Engineer: The target is a stress-response A/B barrel domain-containing protein from Acidobacteriota.

Target sequence: MLLHLVCFKYKPETDAAARTQHRERLAALKTLDGVIDLKVGEDVVRSPRSYDTGLMITFPDRAALDAYAKNPQHVPVAQFGVSLSEHIVSVDFQI

Starting antibody Fv: VH: QVQLQQSGPRLVRPSQTLSLTCAISGDSVSSEYSEWSWIRQSPSRGLEWLGRTSNFFGPYNDYAVSVKSRITVNPDTSRNQFTLQLNSVTPEDTALYYCARRKIWGTEITNYLDYWGQGTLVTVSS VL: QSALTQPASVSGSPGQSITISCTGTSSNVALKYGVSWYQQHPDKAPKVLLYEVSKRPSGVSSRFSGSKSGNTASLTISGLQAEDQADYHCSSLDDDGQWVFGGGTKLTVL

Here is the predicted structure of the unmutated complex.
Amino acid sequence: MLLHLVCFKYKPETDAAARTQHRERLAALKTLDGVIDLKVGEDVVRSPRSYDTGLMITFPDRAALDAYAKNPQHVPVAQFGVSLSEHIVSVDFQI
Amino acid sequence: QVQLQQSGPRLVRPSQTLSLTCAISGDSVSSEYSEWSWIRQSPSRGLEWLGRTSNFFGPYNDYAVSVKSRITVNPDTSRNQFTLQLNSVTPEDTALYYCARRKIWGTEITNYLDYWGQGTLVTVSS
Amino acid sequence: QSALTQPASVSGSPGQSITISCTGTSSNVALKYGVSWYQQHPDKAPKVLLYEVSKRPSGVSSRFSGSKSGNTASLTISGLQAEDQADYHCSSLDDDGQWVFGGGTKLTVL
């Protein structure tokens, strides 16, 4: 199985309503083909190295991740995250 | 130094396909850190974003709803360029067309278009 | 109707400050993703002046400043100069990350 981890650091001007909407749209992606499990949440530690939103998705393999990336239902959500964020980082690894 | 050099015909007849090319130097059309857009400008509508090709999350394209049924944006890695095809044109498609880049640097994301092509005036007329 | 509303024209005298507004017309384009401003001289492509409301790219004069209150963003040009005579466009992203532009504002320097 492949685990897809993404961390979002929002721009200062991104308000609480927009942050909540982003997490809700990310959560809705759990029904897409190839998604085994999906978790999304707000950071609770708020340390100097913390980001703001975390996303974890499990896929069966690399092909499923690649199909998810270009899925027409995912692309608008990904672009929404880009518009809200100062930084986005990811790690993809086998489990 | 990034440069965007546009080419294509200046006159297109109604119902035909408008095709424009944007050649890139100083960056790669396939860069994961860059996004490539087409924008047009007319007196009646001002600046209007048409669509993009992007590699931020792997290759994908995205189009404005107003032209979605008629537009294709294609990257060409071998020539380091991207193209606009707009089918079934009418005189309302007469405009000054631009290509432009959005850059993401490392983990930093910006929300503006930093480099623009020189513009191509396309007239749709019989 | 543009999704971002700008005045069609503004004018000022050299040395004055002028402000150009940009207002989102719906919840989908309420400027919640920041706003960018472009200057366009005749027969030239747009050139970015500000992004994310108030940030200036390298090489842009500090005479250009930006602010936002609610659904309205403002570009302020202080110490107005003859070369500031141009068209000014605001831009933002919608909820699907697609670019939207204001209708543009023609600035005349008297």
């Amino acid at each position: 199985m492949l685990l897809h981890l993404v961390c979002f650091k929002y721009k200062p001007e991104t308000d609480a309503a927009a942050r909540t909407q982003h997490r809700e749209r990310l959560a809705a992606l759990k029904t897409l083909d190839g998604v085994i499990d999906l978790k999304v949440g707000e950071d609770v530690v708020r340390s100097p190295r913390s980001y703001d939103t975390g996303l974890m998705i499990t896929f069966p393999d690399r092909a499923a991740l690649d199909a998810y990336a270009k899925n027409p239902q995912h692309v608008p959500v990904a672009q929404f995250g880009v518009s809200l964020s100062e930084h986005i980082v990811s790690v993809d690894f086998q489990i | 130094q990034v440069q965007l050099q546009q080419s294509g015909p200046r006159l297109v007849r109604p119902s035909q396909t408008l095709s424009l090319t944007c050649a890139i130097s100083g960056d790669s059309v396939s860069s994961e850190y860059s996004e490539w857009s087409w924008i047009r400008q007319s007196p009646s509508r001002g600046l209007e974003w048409l669509g993009r090709t992007s590699n931020f999350f792997g290759p994908y394209n995205d189009y404005a709803v107003s032209v979605k049924s008629r537009i294709t944006v294609n990257p060409d890695t071998s020539r380091n360029q991207f193209t606009l095809q707009l089918n079934s044109v009418t005189p309302e498609d007469t405009a000054l067309y631009y290509c432009a880049r959005r850059k993401i640097w490392g983990t930093e994301i910006t929300n503006y278009l930093d480099y623009w092509g020189q513009g191509t005036l396309v007239t749709v007329s019989s | 109707q543009s999704a971002l509303t700008q005045p069609a024209s503004v004018s000022g005298s050299p040395g004055q400050s002028i402000t150009i507004s940009c207002t989102g017309t719906s919840s989908n384009v309420a400027l919640k993703y920041g706003v960018s401003w472009y200057q366009q001289h005749p027969d030239k492509a747009p050139k970015v002046l500000l992004y994310e409301v108030s940030k200036r790219p390298s090489g842009v004069s500090s005479r250009f400043s930006g602010s936002k209150s609610g659904n309205t963003a403002s570009l302020t040009i202080s110490g107005l100069q003859a070369e500031d005579q141009a068209d000014y466009h605001c831009s933002s992203l919608d909820d699907d990350g697609q670019w939207v532009f204001g209708g543009g504002t023609k600035l005349t320097v008297l």

All structures and binding effects discussed here are predicted, not measured.

With each chain numbered sequentially, tell me whether heavy-chain R102Q, T107R and E108R affect binding. Arg102 grazes target Gln79 and Val82, while Thr107 and Glu108 rest against target His87, Thr107 with hydrogen bonds.

Analyst: They don't appear to: predicted binding is about the same, so the starting design remains the parent. Arg107 only brushes His87, and Gln102 and Arg108 have no lasting contact. This suggests that the original contacts contribute little, or that the substitutions offset one another.

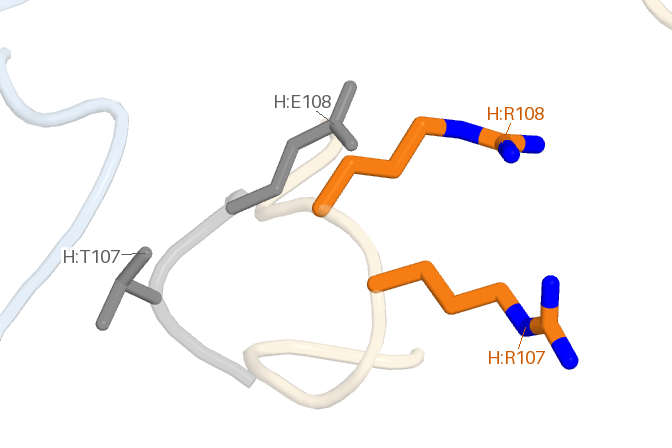
Heavy-chain T107R and E108R, with the old binder overlaid on the new pose, old side chains gray and new ones orange; target residues, blue elsewhere, are too distant to draw. Each close-up shows one of several predicted models, with close polar atoms joined by dashes; the text goes by what most predictions agree on, which may be fewer bonds.

Engineer: Do heavy-chain I109R and light-chain D96L impair binding? Ile109 nestles against target Val82, Ser85 and Ile88, and its backbone hydrogen-bonds to Lys11 and Glu86. Asp96 forms a salt bridge with target Arg25 and touches Pro76.

Analyst: Yes, predicted binding is impaired, and the parent stays. The variant cannot be placed reliably on the target. Putting a charge on a partly hydrophobic patch and removing a salt bridge could each be responsible.

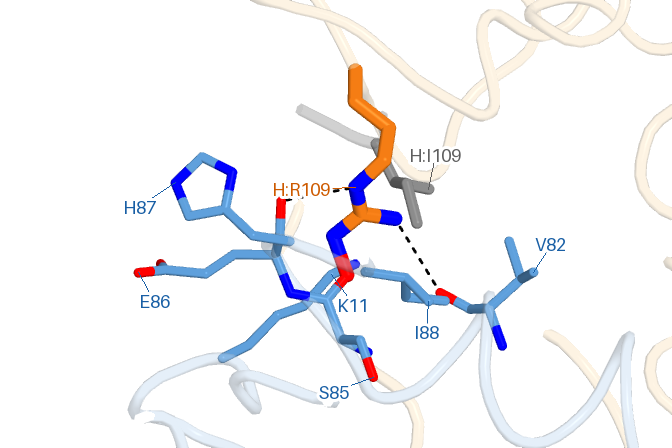
Heavy-chain I109R with target Lys11, Val82 and Ser85 through Ile88.

Engineer: Do heavy-chain R52Y and F56I with light-chain Y33W make this a better binder? Arg52 lies against target Gln79, Phe56 has no consistent contact, and Tyr33 meets target Phe80, Ser83 and Leu84.

Analyst: No, a worse one by prediction, so none is kept. The binding geometry is uncertain. Tryptophan may be too bulky against the target helix, or tyrosine may fit poorly beside Gln79, but the effects cannot be separated.

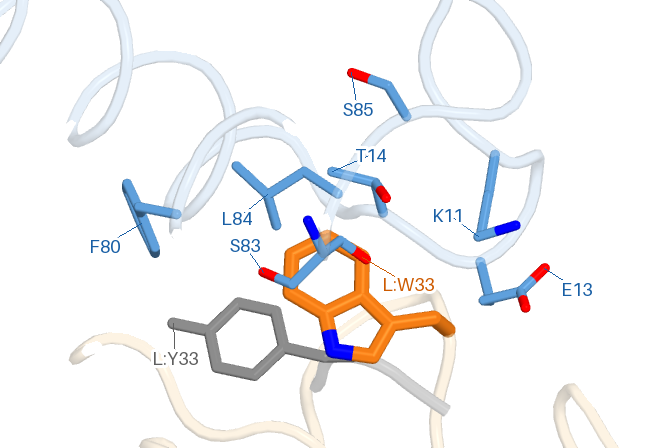
Light-chain Y33W, overlaid on the parent's pose, with target residues including Phe80, Ser83 and Leu84.

Engineer: True or false: with heavy-chain T107E and E108K, the binder no longer binds as well as the parent. Both original residues contact target His87, and Thr107 hydrogen-bonds to it.

Analyst: False; it is predicted to bind far better, and becomes the parent. Glu107 only skims His87, while Lys108 lies against both His87 and Glu86. Replacing a negative charge with a positive one near acidic Glu86 plausibly helps. However, the earlier variant with Arg108 gained nothing, so charge alone seems insufficient, and the credit belongs to the pair.

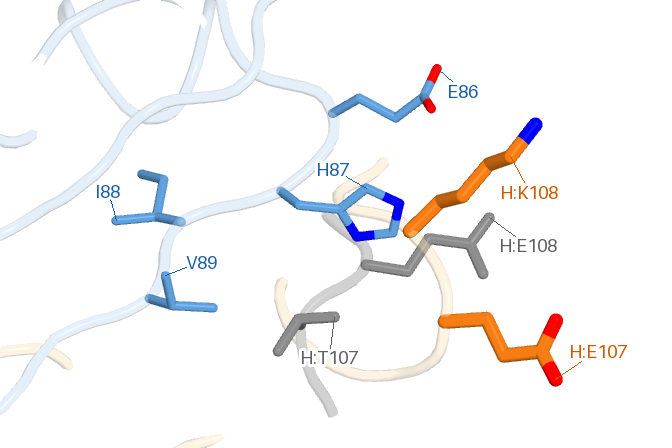
Heavy-chain T107E and E108K with target Glu86, His87, Ile88 and Val89.

Engineer: Does the variant with heavy-chain I109E and light-chain G97S outperform this parent? Ile109 contacts target Val82 and Ser85 through Ile88, while Gly97 lightly touches target Gln79 and Phe80.

Analyst: No, it is predicted to underperform by a wide margin and is dropped. No dependable pose emerges. Burying a carboxylate near Val82 and Ile88 is probably costly, though losing glycine's backbone freedom could also disturb the light-chain loop.

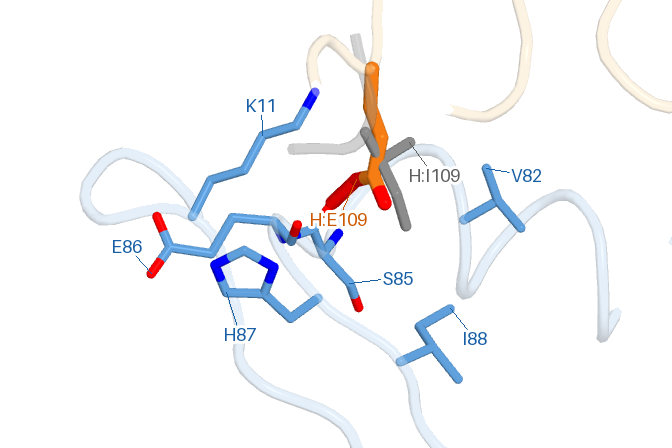
Heavy-chain I109E with target Lys11, Val82 and Ser85 through Ile88.

Engineer: Tell me whether heavy-chain F57Y and light-chain K32H affect binding. Phe57 rests on target Ala78, and Lys32 just reaches target Glu13 and Gln21.

Analyst: They seem to: modelled binding weakens greatly, so the parent stands. Tyr57 still meets Ala78, His32 grazes target Glu13 and Asp15, and heavy-chain Lys108 loses target Glu86. These modest shifts don't explain so large a loss.

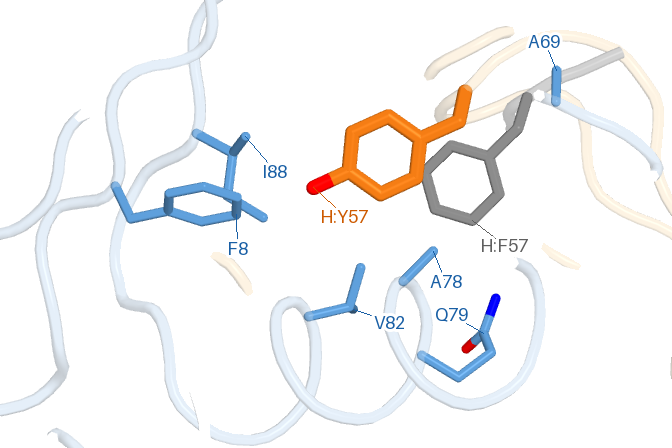
Heavy-chain F57Y with target residues including Ala69, Ala78 and Val82.

Engineer: Does light-chain K32R alone impair binding? Lys32 has only those glancing contacts with target Glu13 and Gln21.

Analyst: No; predicted binding is left about the same, and the parent is unchanged. Arg32 leans on target Ala18 and hydrogen-bonds to Gln21. The new bond may do little more than replace one with water.

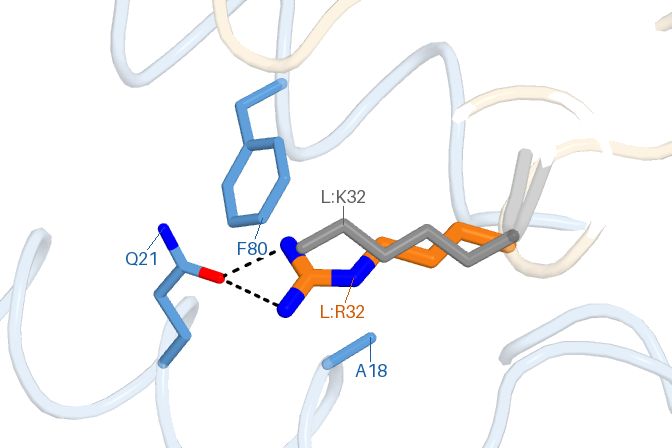
Light-chain K32R with target Ala18, Gln21 and Phe80.

Engineer: Do heavy-chain E35D and R52K make this a better binder? Glu35 hydrogen-bonds to target Gln79, and Arg52 sits against the same residue.

Analyst: No, a far worse one in the predictions, and it is set aside. Its placement on the target is unresolved. Both substitutions preserve charge but shorten the side chain, so reach and shape around Gln79 probably matter.

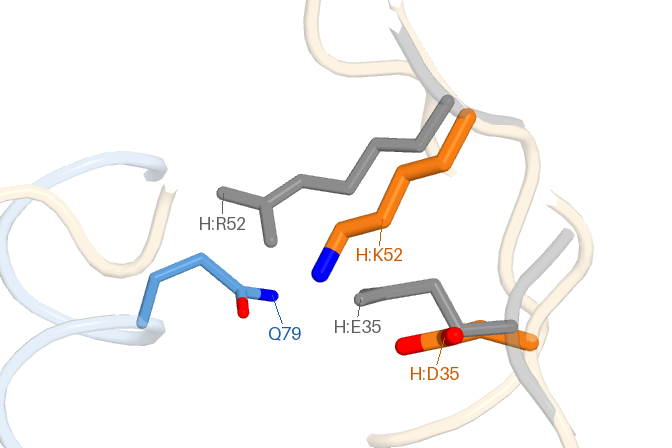
Heavy-chain E35D and R52K with target Gln79.

Engineer: True or false: with heavy-chain I109F and light-chain E52D, binding falls short of the parent's. Ile109 covers the target patch around Val82 and Ile88, and Glu52 forms a salt bridge with target Lys11, close to Glu13.

Analyst: True, it is expected to bind much less well, and the parent stays. Asp52 keeps the salt bridge. Phe109 retains Val82, Ile88 and the backbone bond to Glu86, but loses the Lys11 bond and the packing along Ser85 through His87. Heavy-chain Trp105 also loses target Ile88. The ring may be the wrong shape, despite being hydrophobic.

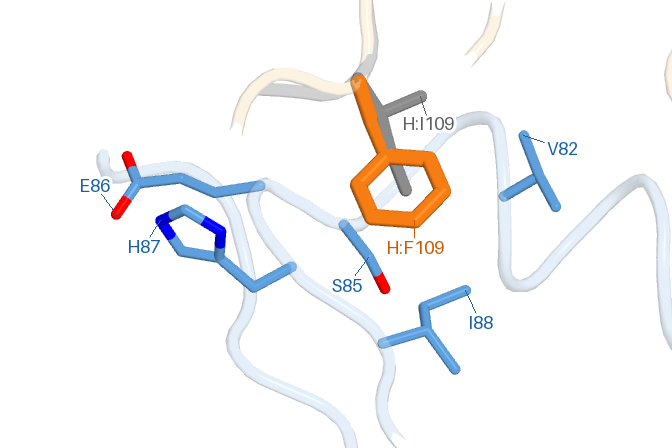
Heavy-chain I109F with target Val82 and Ser85 through Ile88.

Engineer: Does the variant with heavy-chain R52H and K108Y plus light-chain E52Q outperform the parent? On the target, Arg52 touches Gln79, Lys108 meets Glu86 and His87, and Glu52 pairs with Lys11.

Analyst: No, its computed binding is far poorer, and it is discarded. Without a trustworthy pose, the cause is uncertain. Each substitution removes a charge, which could undo favorable interactions at separate parts of the interface.

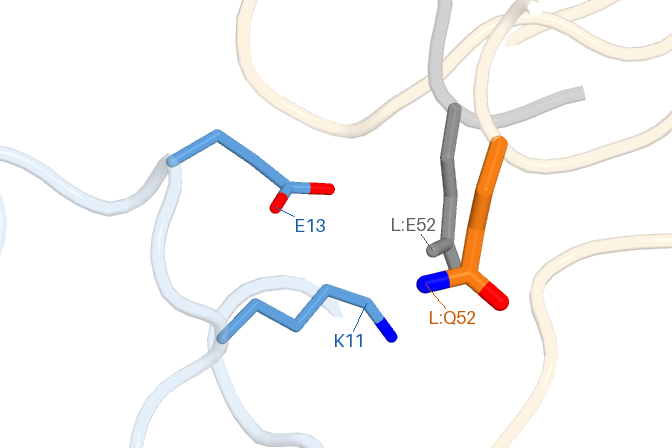
Light-chain E52Q with target Lys11 and Glu13.

Engineer: Tell me whether heavy-chain E35S and K108E with light-chain D95L affect binding. Glu35 hydrogen-bonds to target Gln79, and Lys108 contacts target Glu86 and His87. Asp95 touches target Phe80 and bonds through its backbone to Arg25.

Analyst: They seem to: predicted binding weakens sharply, so none carries forward. No clear arrangement emerges. Serine is probably too short to reach Gln79, and Glu108 restores a negative charge near Glu86, though Leu95 could contribute too.

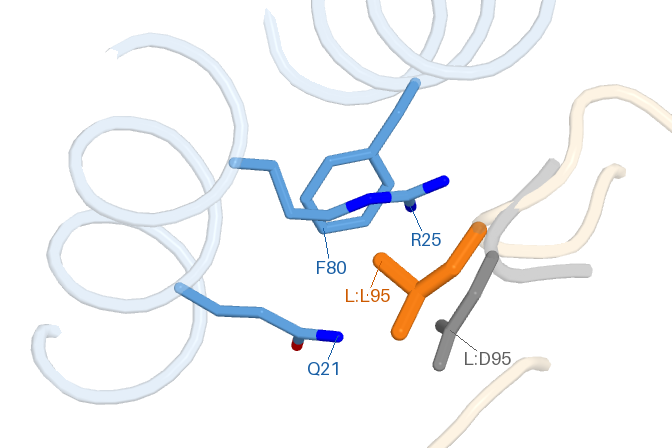
Light-chain D95L, overlaid on the parent's pose, with target Gln21, Arg25 and Phe80.

Engineer: Does light-chain Y33F impair binding? In the parent, Tyr33 lies against target Phe80 and Leu84.

Analyst: No, it improves predicted binding, and this variant becomes the parent. Phe33 keeps both contacts and adds Ser83. Elsewhere, light-chain Lys55 gains a salt bridge with target Glu13, light-chain Lys32 reaches Phe80, and heavy-chain Asn111 settles against Ser83. Heavy-chain Arg102 loses a hydrogen bond to target Gln79, and heavy-chain Trp105 leaves Ile88. The ring probably suits this hydrophobic helix face better without its hydroxyl.

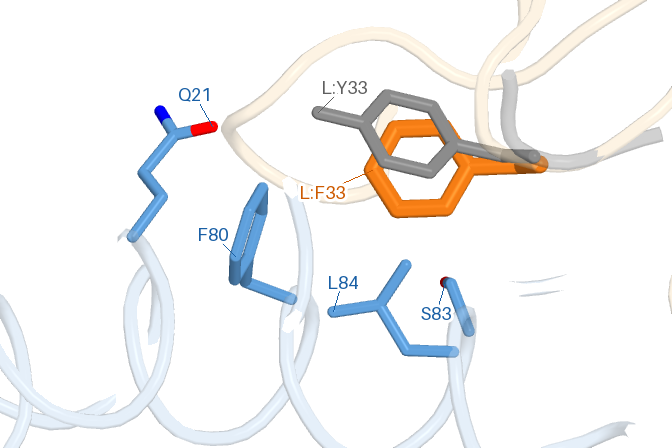
Light-chain Y33F with target Gln21, Phe80, Ser83 and Leu84.

Engineer: Does light-chain D95R make this a better binder? Asp95 now hydrogen-bonds to target Gln21, besides its contacts with Arg25 and Phe80.

Analyst: No, a worse one as modelled, so Asp95 stays. Arg95 preserves the Arg25 backbone bond and the Phe80 contact but loses Gln21, and light-chain Lys32 comes off Phe80. The missing hydrogen bond and a positive charge near Arg25 are both plausible causes.

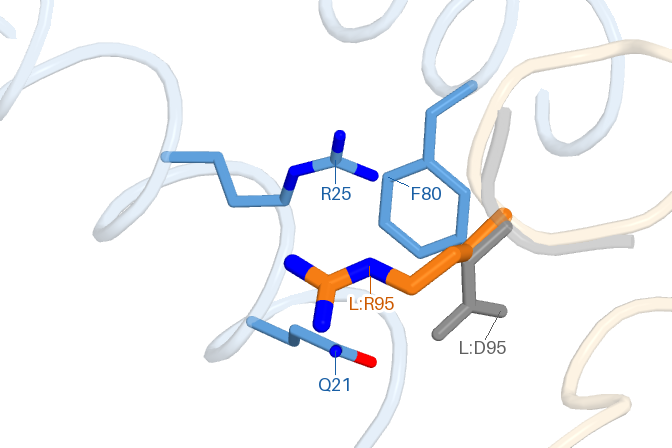
Light-chain D95R with target Gln21, Arg25 and Phe80.

Engineer: True or false: with heavy-chain Y60K and I109V plus light-chain F33L, the binder no longer matches the parent. Tyr60 touches target Val75 and hydrogen-bonds to Gln79. Ile109 spans target Val82 and Ser85 through Ile88, and Phe33 covers target Phe80, Ser83 and Leu84.

Analyst: True, it is predicted to bind far less well and is dropped. Lys60 loses the Gln79 bond, Val109 holds only Val82 and the backbone bond to Lys11, and Leu33 loses Phe80. Heavy-chain Phe57, Glu107 and Lys108 also shed contacts. The loss probably reflects a looser fit in several places.

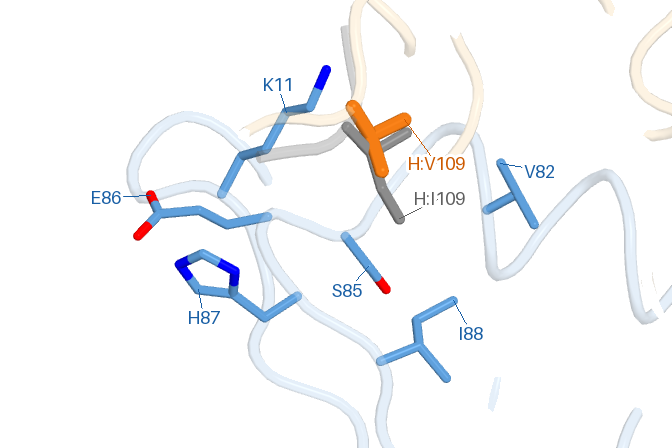
Heavy-chain I109V with target Lys11, Val82 and Ser85 through Ile88.

Engineer: Does the variant with heavy-chain P59G and W105G plus light-chain K32R outperform the parent? Pro59 and Trp105 have no persistent target contact. Lys32 touches target Ala18 and Phe80 and hydrogen-bonds to Gln21.

Analyst: Yes, it outperforms in the predictions and becomes the parent. Gly59 grazes target Lys70, Gly105 makes no lasting contact, and Arg32 keeps the Gln21 bond. Heavy-chain Phe56 now meets target Ala78 and Ile88, while its neighbor Phe57 leaves Ala78 and gains His4. Heavy-chain Lys108 loses target His87, and light-chain Asp95 loses its Gln21 bond. Since K32R alone makes little difference in an earlier parent, the glycines may help by letting the loops resettle, but neither is tested alone.

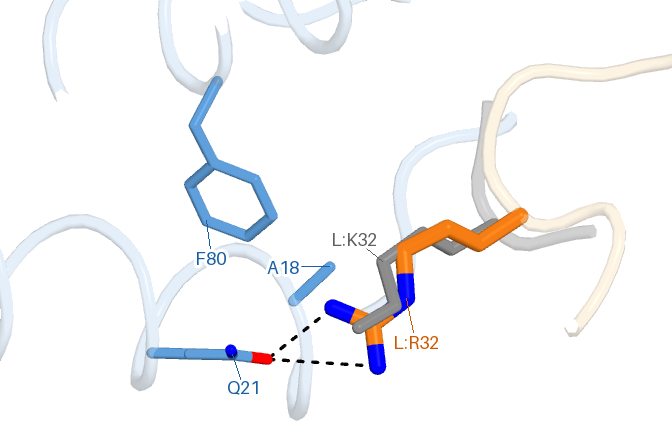
Light-chain K32R with target Ala18, Gln21 and Phe80.

Engineer: Tell me whether heavy-chain F57N and light-chain R32S affect binding. Phe57 sits among target His4, Leu65, Tyr68, Ala69 and His74, and Arg32 hydrogen-bonds to target Gln21.

Analyst: They seem to: computed binding weakens greatly, and the parent stands. Asn57 makes only faint contacts, and Ser32 has no stable partner. Heavy-chain Glu35 loses its bond to target Gln79, while heavy-chain Phe56 and Tyr60 lose Ala78 and Val75, respectively. A small polar residue probably cannot fill the ring's niche, although R32S may share the blame.

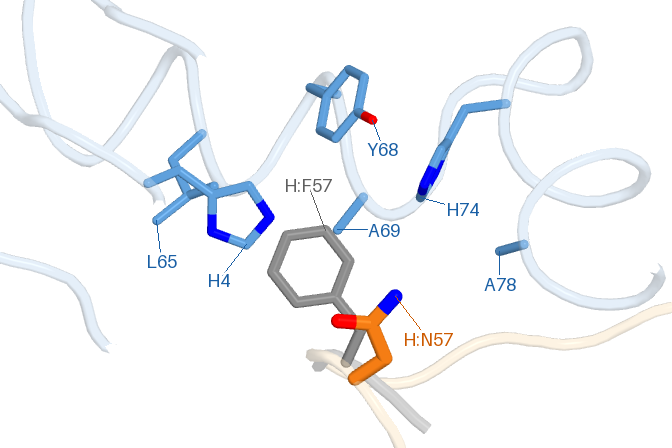
Heavy-chain F57N with target His4, Leu65, Tyr68, Ala69, His74 and Ala78.

Engineer: Which design is best overall?

Analyst: The one carrying heavy-chain P59G, W105G, T107E and E108K with light-chain K32R and Y33F. It is predicted to bind far better than the start, with a confidently modelled interface.

Its sequence: VH: QVQLQQSGPRLVRPSQTLSLTCAISGDSVSSEYSEWSWIRQSPSRGLEWLGRTSNFFGGYNDYAVSVKSRITVNPDTSRNQFTLQLNSVTPEDTALYYCARRKIGGEKITNYLDYWGQGTLVTVSS VL: QSALTQPASVSGSPGQSITISCTGTSSNVALRFGVSWYQQHPDKAPKVLLYEVSKRPSGVSSRFSGSKSGNTASLTISGLQAEDQADYHCSSLDDDGQWVFGGGTKLTVL

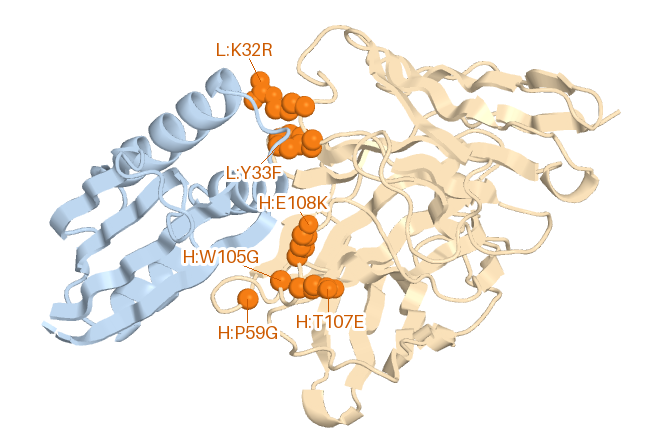
The whole final complex, with the target pale blue, the binder pale orange and side chains that differ from the start as orange spheres.

Engineer: What does this target want from a binder?

Analyst: The predictions favor well-fitted hydrophobic side chains on and beside the target helix bearing Gln79 and Phe80. That means isoleucine at heavy-chain 109 against Val82 and Ile88, phenylalanine at light-chain 33 against Phe80 and Leu84, and phenylalanines at heavy-chain 56 and 57, perhaps helped by glycines at 59 and 105.

They also favor surrounding target Gln79 with heavy-chain Glu35, Arg52 and Tyr60, and placing heavy-chain Glu107 and Lys108 by target His87 and Glu86. Light-chain Glu52, Lys55 and Asp96 supply opposite charges for target Lys11, Glu13 and Arg25, respectively.

The clearest single thing to avoid is arginine at light-chain 95. The predictions also disfavor charged, larger or smaller residues at heavy-chain 109, shorter side chains around target Gln79, and more polar replacements for heavy-chain Phe57, though those warnings come from variants with several substitutions at once.